# Mutating a helical minibinder against 6-carboxy-5,6,7,8-tetrahydropterin synthase

A phenylalanine on a strand of bacterial 6-carboxy-5,6,7,8-tetrahydropterin synthase lay amid the site studied here, between a largely nonpolar helix face and a patch bearing aspartate and histidine. A 93-residue minibinder was mutated against this surface. All structures were computed, and every effect on binding was a judgment drawn from a prediction model's rating of the interface, with nothing measured.

Target sequence: MKQYISRRVEIDLGHRVMDERFKCYSIHGHRASVHMTFEFSNQSEIGYCIDFKEIKRVGAQWIDDKFDHGFAANPKDKFVIEACQKTNSKYYLMSLNGKDNYCNPTAENISREIFLALEILFEDYPGLKIHRLRFYETPNCWIDTEVSSILPAERENFLSVRGEEVRQYAKEKGRLEYDIRKVK

Starting binder: GGEFAEAAEELYEEAAAQIDEAMEEALEEIDDDEDREELDELYDAARRQLDLVHDYFLNDDDPDPWLLRQFMKFVVASFVHDIRRVRRRRRRR

Predicted starting complex, target first:
């Protein structure tokens, strides 16, 4: 039987979208809510999902570290990147220079970016798998990402650009020790 | 030109006041010398970053006031987040 567990992360994010057809930019700053839903199968001896705290410690923390109080930027957006570098401000370069405009930090693309990162962050957690990422642009408007939302080329590109970085992050966090021999 | 510089100064002063107030509140709660030294380092970094943001936008050829406000907002929010981490650590001692 499959069960699902969810955790919410609130971030304050600026993102700037480039439209190269018209050489114009739009920039948005807002508080976004990110809901991570994981499929899990492992429970402690007394019935708790054994990885529940790891979702916060590793997954939520990665989202906070990379996005909260910072700018998501298209790698081609030289202005925002320079501004952040010169001001020592936090920014996240979108990992895809894929087909069309996947590099733009739209809600759709950020949701896929986070989903892919979570897959890697938890790849060594048996019985735990990211099932859905829900990114709220507003309380009434959200984007859902699932495994079918991601093209193989997007996955391959994300892995080549950021896979090592995300794996290193997970390695530095380590895995919280539970007695998994008593999993029910 | 001058209109932007006036708006930028107003934003800078507001952000600086928020940083200073948050620092004063934290120092009222924290007596530990190592924690106070960490607070001082965080404060100095935040004020330096605020100065960098202010200077960068004043020297920009076509400055965007909305973007300046967002950068300064994030400087303040990051500082507040950092000092809250130090304050929460105290409760575990």
């Amino acid at each position: 039987m499959k069960q699902y567990i969810s955790r919410r992360v609130e971030i304050d994010l600026g993102h700037r979208v480039m439209d190269e057809r018209f050489k114009c930019y739009s920039i948005h700053g807002h508080r976004a809510s990110v809901h991570m839903t994981f499929e899990f199968s492992n429970q402690s001896e007394i019935g708790y999902c054994i990885d529940f705290k790891e979702i916060k410690r590793v997954g939520a923390q990665w989202i906070d570290d990379k996005f909260d109080h910072g700018f998501a930027a298209n790698p081609k957006d030289k202005f925002v990147i320079e501004a952040c570098q010169k001001t020592n401000s936090k920014y996240y370069l979108m990992s895809l220079n894929g087909k069309d405009n996947y590099c733009n930090p739209t809600a759709e693309n950020i949701s896929r970016e986070i989903f892919l990162a979570l897959e890697i962050l938890f790849e060594d957690y048996p019985g735990l798998k990211i099932h859905r990422l829900r990114f709220y642009e507003t309380p009434n408007c959200w984007i859902d990402t699932e495994v079918s939302s991601i093209l193989p080329a997007e996955r391959e590109n994300f892995l080549s650009v950021r896979g090592e970085e995300v794996r290193q992050y997970a390695k530095e966090k380590g895995r919280l020790e539970y007695d998994i021999r008593k999993v029910k | 030109g001058g209109e932007f510089a006036e708006a930028a100064e107003e934003l800078y002063e507001e952000a600086a006041a928020q940083i200073d107030e948050a620092m004063e509140e934290a120092l009222e709660e924290i007596d530990d010398d190592e924690d106070r030294e960490e607070l001082d380092e965080l404060y100095d970094a935040a004020r330096r970053q605020l100065d960098l943001v202010h200077d960068y936008f004043l020297n920009d050829d076509d400055p965007d006031p909305w973007l300046l406000r967002q950068f300064m907002k994030f400087v303040v929010a990051s500082f507040v987040h950092d000092i809250r981490r130090v304050r929460r650590r105290r409760r575990r001692r």

The phenylalanine was target F71. Binder helix 3 lay across it and reached target D12 and H69, while helix 2 met the target helix around T87. Each mutant was compared with the parent, the best design up to that point, and mutations were carried forward only where stated. All mutations were in the binder, which had an F71 of its own.

## 1. V53->A + Y56->H + F71->K

On helix 2, V53 touched target T87 and Y56 lay against A83, K86 and T87; on helix 3, binder F71 met target F71, A83, C84 and S89. The combination brought a large predicted loss, and the binder could not be placed reliably. Burying a lysine in a mostly nonpolar pocket was a plausible cause, though it was not isolated.

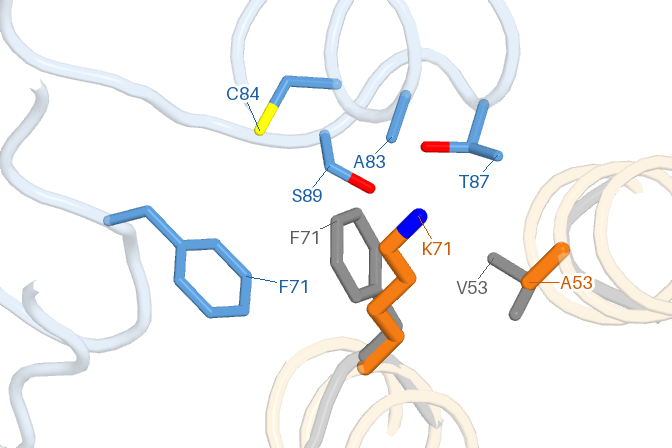
F71->K and V53->A laid onto the parent's pose near target F71, A83 and T87, with old side chains gray, new ones orange and target residues blue. The close-ups each come from a single predicted structure, whose polar contacts are dashed; the text follows the consensus of the predictions, so the two can differ.

## 2. L67->M + F71->W + F74->N

Along helix 3, L67 contacted target I27, F71 and F79, binder F71 occupied its pocket, and F74 covered target D12 to G14 and H69 to F71. The calculation strongly disfavored this mutant and found no dependable pose. Tryptophan may have crowded the pocket, or asparagine may have supplied too little nonpolar surface.

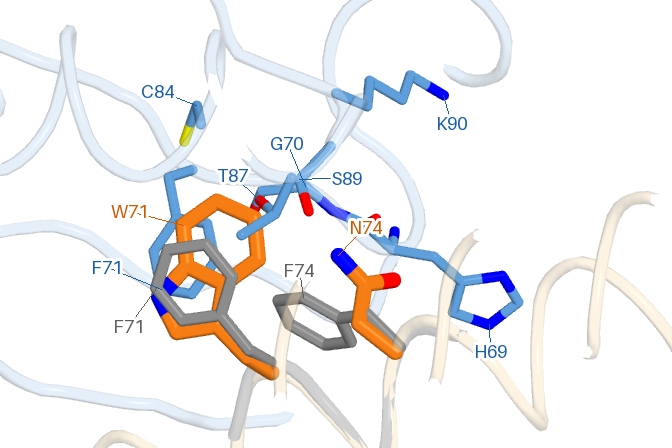
F71->W and F74->N laid onto the parent's pose near target H69, F71 and C84.

## 3. W66->T + F74->I + A77->Y

W66, early in helix 3, rested on target I27, H28 and G29, while F74 spanned the D12 and H69 patch and A77 touched H69. The modelled interface deteriorated. In a shifted pose, I74 kept most of the old contacts, but T66 only grazed target I27, and Y77 hardly reached D12 and H30. Binder H81 gained hydrogen bonds to target D12 and R31, which apparently did not offset the reduced packing and the loss of binder K73's salt bridge to D12.

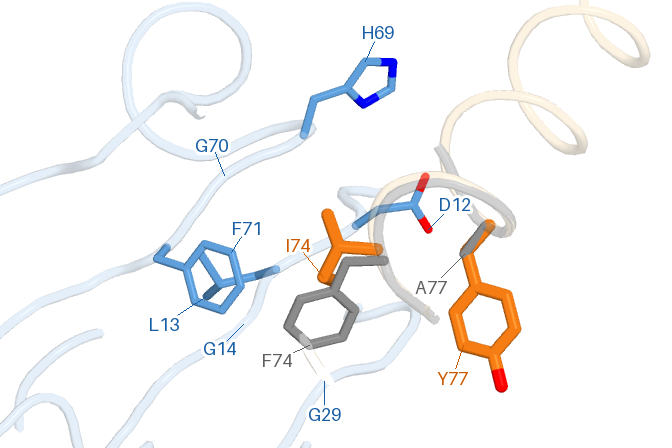
F74->I and A77->Y near target D12, H69 and F71, with the parent laid onto the new pose.

## 4. L52->I

L52 on helix 2 leaned against target T87. Its isomer was inferior by the score. I52 still touched T87, so the contacts did not explain the result; branching next to the backbone may have suited the helix less well.

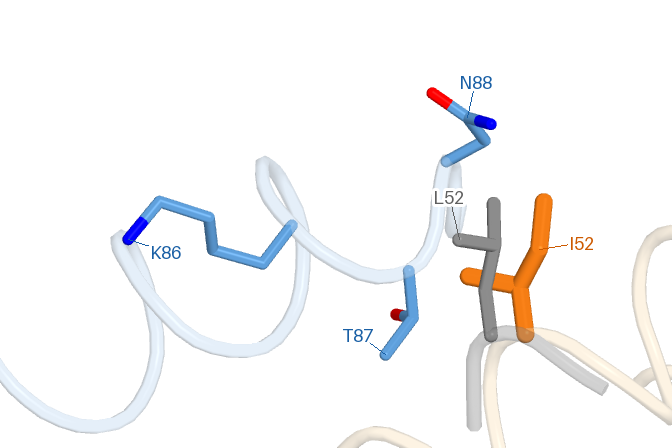
L52->I beside target K86, T87 and N88.

## 5. V53->Y + A77->Y

Two small residues became tyrosines: V53, which faced target T87, and A77, which faced H69. The predicted loss was large. No trustworthy pose emerged, perhaps because one or both rings were too bulky where the helices approached the target closely.

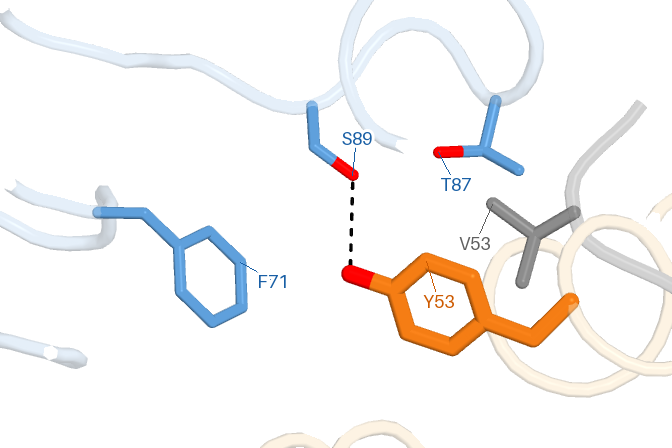
V53->Y with target F71, T87 and S89.

## 6. F74->L + A77->Y

F74 lay over the patch from target D12 to H69 and F71, and A77, a helical turn away, shared H69. The mutant was far inferior by the score, and its placement was uncertain. Every mutant containing Y77 had fared badly, which cast suspicion on the tyrosine without isolating it.

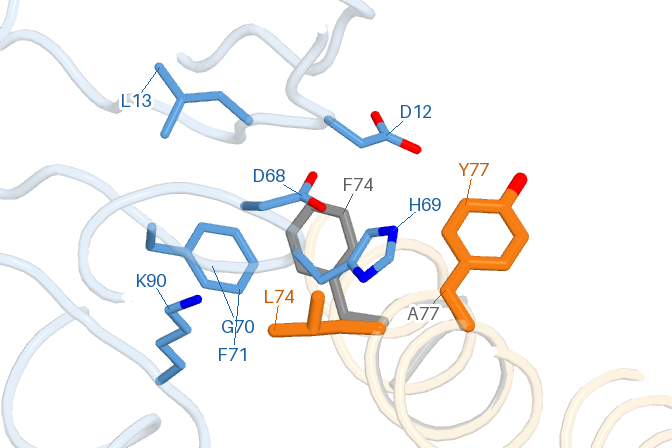
F74->L and A77->Y laid onto the parent's pose near target D12, H69 and F71.

## 7. W66->S

The indole of W66 covered target I27, H28 and G29. Exchanging it for serine left the modelled interface about as good as before, and the parent was retained. S66 merely brushed I27, binder K73 lost its salt bridge, and binder D60 came against target F79. Despite its size, the tryptophan seemed to contribute little overall.

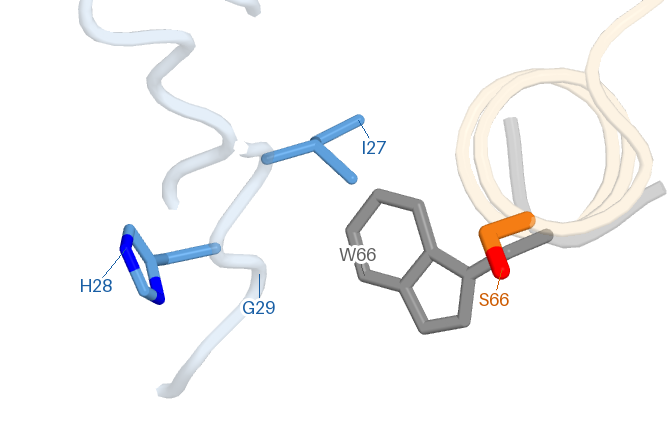
W66->S beside target I27, H28 and G29.

## 8. Q70->L

Q70 on helix 3 set a polar side chain against target F71. Leucine gave a predicted gain, and this mutant became the parent. L70 kept that contact and added target G29, although binder W66 withdrew from I27 and G29 and the K73 salt bridge disappeared. A hydrocarbon side chain probably suited the aromatic ring better than an amide, which is costly to remove from water.

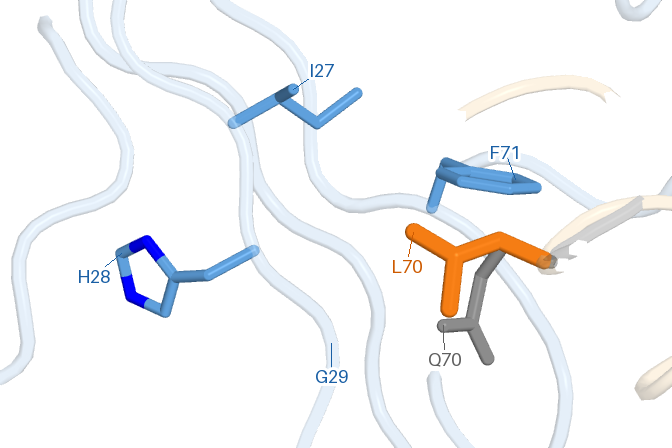
Q70->L with target I27, G29 and F71.

## 9. Y56->L + L67->F + A77->R

In the new parent, Y56 touched target A83, K86 and T87, L67 touched I27 and F79, and A77 touched H69. The modelled interface deteriorated sharply. L56 lost target K86, F67 added F71 and V80, and R77 formed a salt bridge with D12 but also approached R31. Repulsion between the arginines, or removal of the ring at 56, may have outweighed the added contacts.

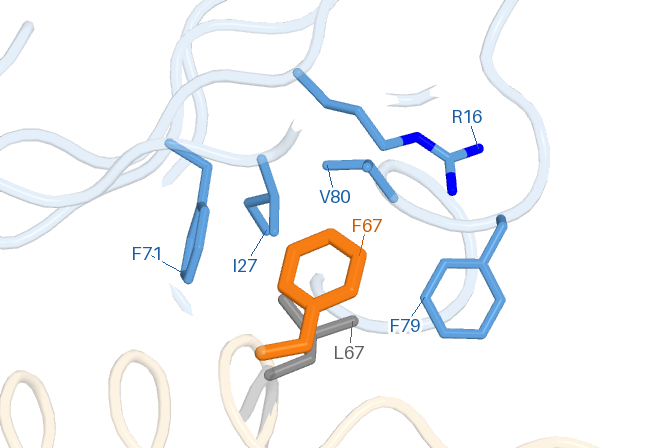
L67->F among target I27, F71, F79 and V80.

## 10. M23->L + Y56->F + K73->R

Neither M23 on helix 1 nor K73 had a persistent target contact in the parent, whereas Y56 lay on target A83, K86 and T87. The calculation favored the mutant, and all three mutations were carried forward. F56 extended to target F79 and E82, R73 restored the salt bridge to D12, and L23 stayed out of the interface. Binder D60 and L70 also gained target F79 and I27, respectively. Better seating of the ring and the recovered charge pair were both plausible contributors.

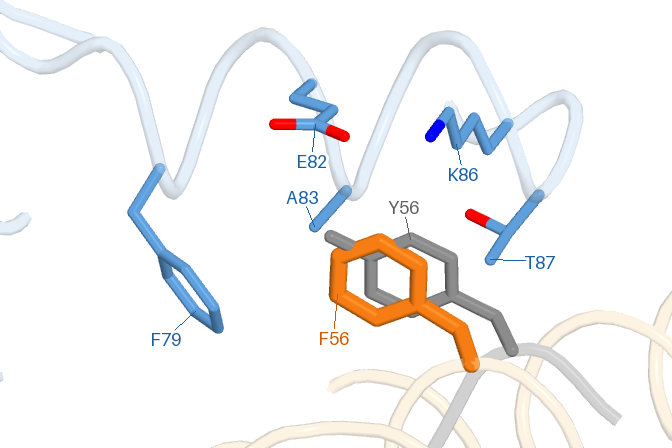
Y56->F against target F79, E82, A83, K86 and T87.

## 11. F74->G

Glycine removed the side chain with which F74 covered target D12 to G14 and H69 to F71. A large predicted loss followed. G74 made no lasting contact, and binder R73 lost its salt bridge. The patch evidently needed covering, and glycine may also have loosened the helix.

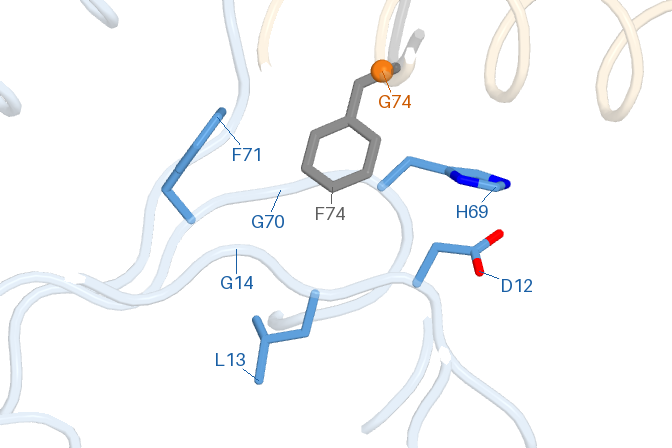
F74->G over target D12, L13, H69 and F71.

## 12. Q49->F

Q49 on helix 2 formed hydrogen bonds to target S89 and to the backbone of T87 and N88. Phenylalanine was heavily disfavored by the calculation, which could no longer position the binder with confidence. The ring could not replace those bonds, suggesting that the amide had helped anchor helix 2.

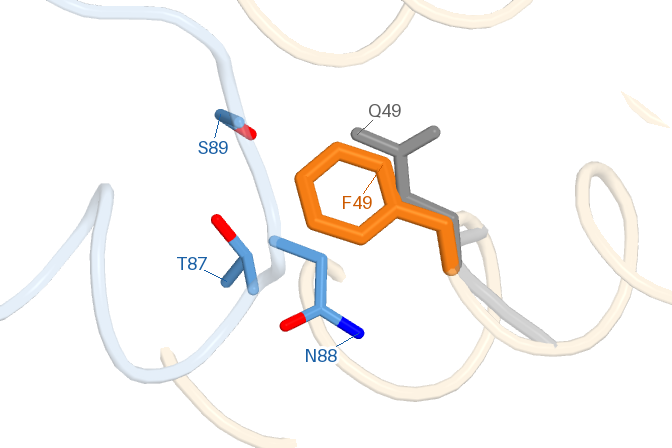
Q49->F laid onto the parent's pose beside target T87, N88 and S89.

## 13. F56->Y + R73->W

F56 lay along the target helix from F79 to T87, and R73 paired with target D12. This mutant proved much inferior by the score. Y56 gave up target F79 and E82, and W73 touched D12 without complementing its charge. The result agreed with mutant 10, but again the two positions changed together and their effects could not be separated.

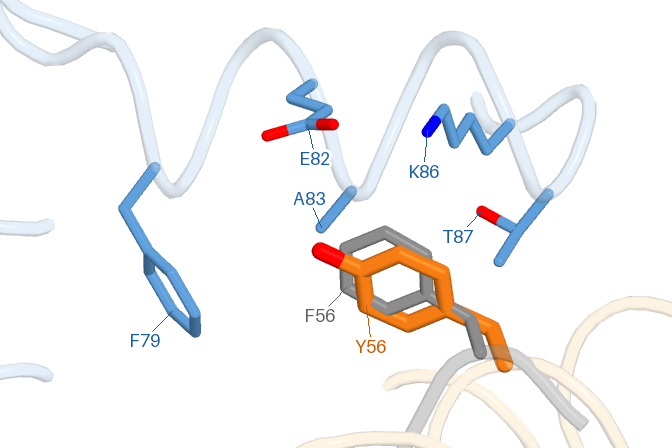
F56->Y against target F79, E82, A83, K86 and T87.

## 14. V53->Q + F56->W

V53 and F56 shared target T87, with F56 reaching as far as F79. Enlarging both produced a large predicted loss and left the pose unresolved. The space against the target helix may have been too tight, though the polarity of glutamine could also have mattered.

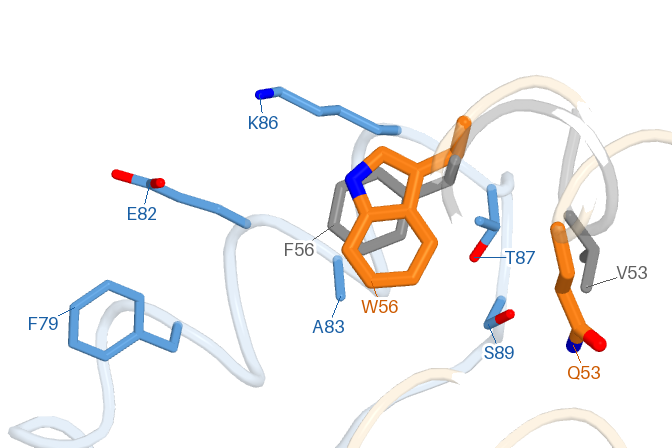
F56->W and V53->Q near target F79, A83, T87 and S89.

## 15. D64->F

Binder D64, in the loop before helix 3, made only glancing contact with target I27. With phenylalanine there, the modelled interface deteriorated greatly. F64 reached target Y25 and binder W66 regained I27, so the contacts offered no explanation. Aspartate often stabilizes the start of a helix, and such a role may have been lost.

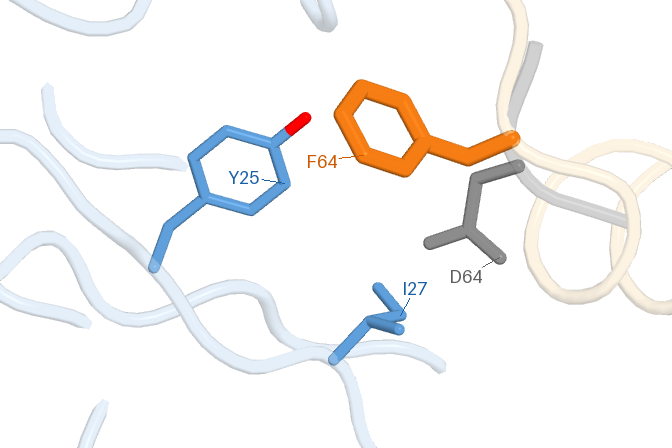
D64->F near target Y25 and I27.

## 16. F56->G

This mutation deleted the ring that covered target F79, E82, A83, K86 and T87. It was strongly disfavored by the calculation. G56 scarcely reached K86 and T87, binder L52 left T87, and Q49 lost its bond to target N88. A new salt bridge from binder D60 to target K86 did not compensate, suggesting that the ring supported the seating of helix 2 as a whole.

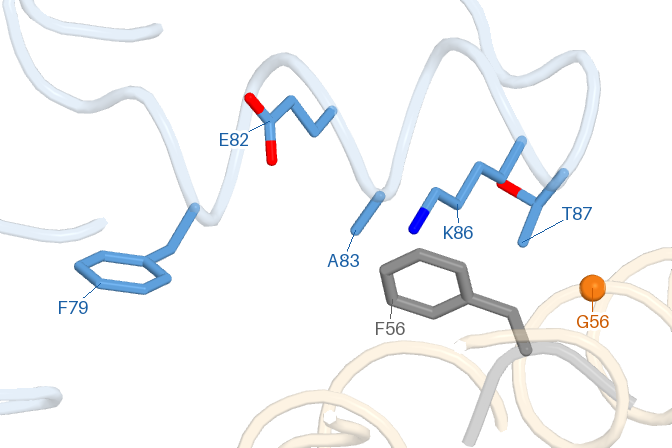
F56->G against target F79, A83, K86 and T87.

## 17. F74->L

F74, spanning target D12 to G14 and H69 to F71, was now changed to leucine alone. The two designs were about level by the score, and the parent stayed. L74 retained target D12, H69 and F71, while the backbone of binder A77 gained a hydrogen bond to H69. Nonpolar bulk thus seemed sufficient without aromaticity. This pointed further toward Y77 as the problem in mutant 6, although the parents differed.

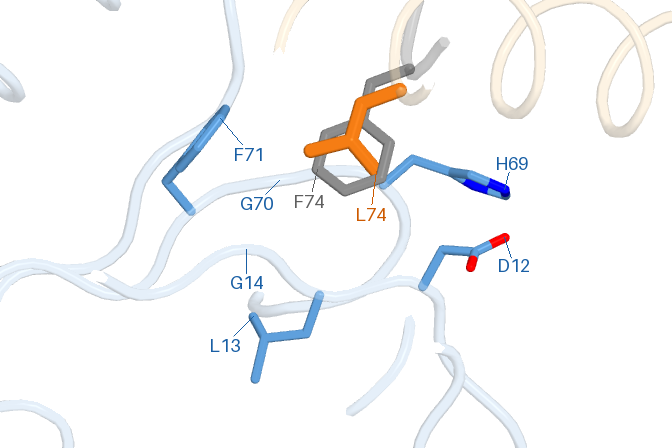
F74->L over target D12, H69 and F71.

## 18. F74->M + S78->G

F74 covered the same patch, and S78, a turn further along, lightly touched target H69. The modelled interface improved, and both mutations were kept. M74 contacted target D12, L13, H69 and F71, while G78 remained marginal. Binder A77 reached target D12 and binder H81 formed a hydrogen bond to target D64, though Q49 lost its bond to T87. Flexible methionine, a smaller residue at 78, or both may have let helix 3 settle more closely.

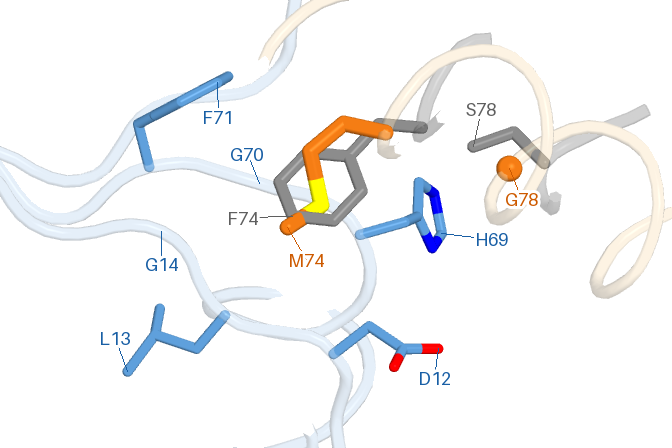
F74->M and S78->G near target D12, L13, H69 and F71.

## The resulting design and the preferences of the site

Mutant 18 was the best design overall, carrying M23->L + Y56->F + Q70->L + K73->R + F74->M + S78->G. It was far superior to the start by the score, and its interface was predicted with confidence.

Final binder: GGEFAEAAEELYEEAAAQIDEALEEALEEIDDDEDREELDELYDAARRQLDLVHDFFLNDDDPDPWLLRLFMRMVVAGFVHDIRRVRRRRRRR

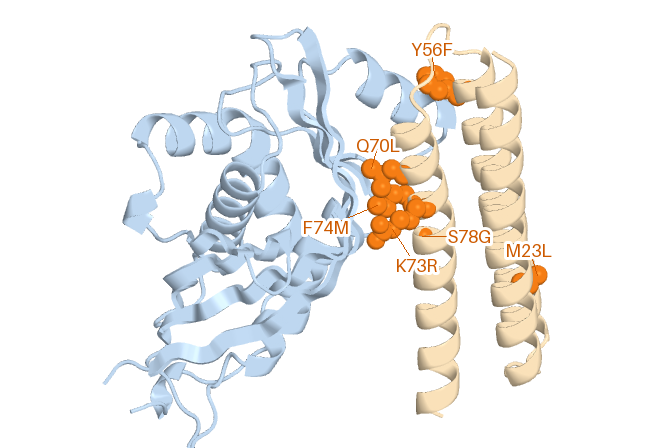
The final complex, with the target pale blue, the binder pale orange and side chains that differ from the start as orange spheres.

On helix 2, the predictions favored glutamine at 49 to bond with target N88 and S89, leucine at 52 and valine at 53 against T87, and phenylalanine at 56 along the target helix. On helix 3, they favored nonpolar side chains around target I27 and F71: leucine at 67 and 70 and phenylalanine at 71. Positions 53, 67 and 71 were changed only in combinations, so their individual requirements remained less certain. Position 74 called for a substantial nonpolar side chain, with phenylalanine and leucine comparable and methionine preferred when accompanied by G78. At the polar edge, the best design paired R73 with target D12 and H81 with target D64, whereas the tryptophan at 66 appeared dispensable.

The predictions disfavored glycine at 56 or 74, isoleucine at 52, and phenylalanine in place of binder Q49 or D64. They also disfavored combinations that put lysine or tryptophan at 71, larger residues at 53, or tyrosine or arginine at 77. Added contacts alone did not ensure a predicted gain; the calculation tended to prefer well-fitted nonpolar side chains in the middle of the site, with complementary polar groups at either end.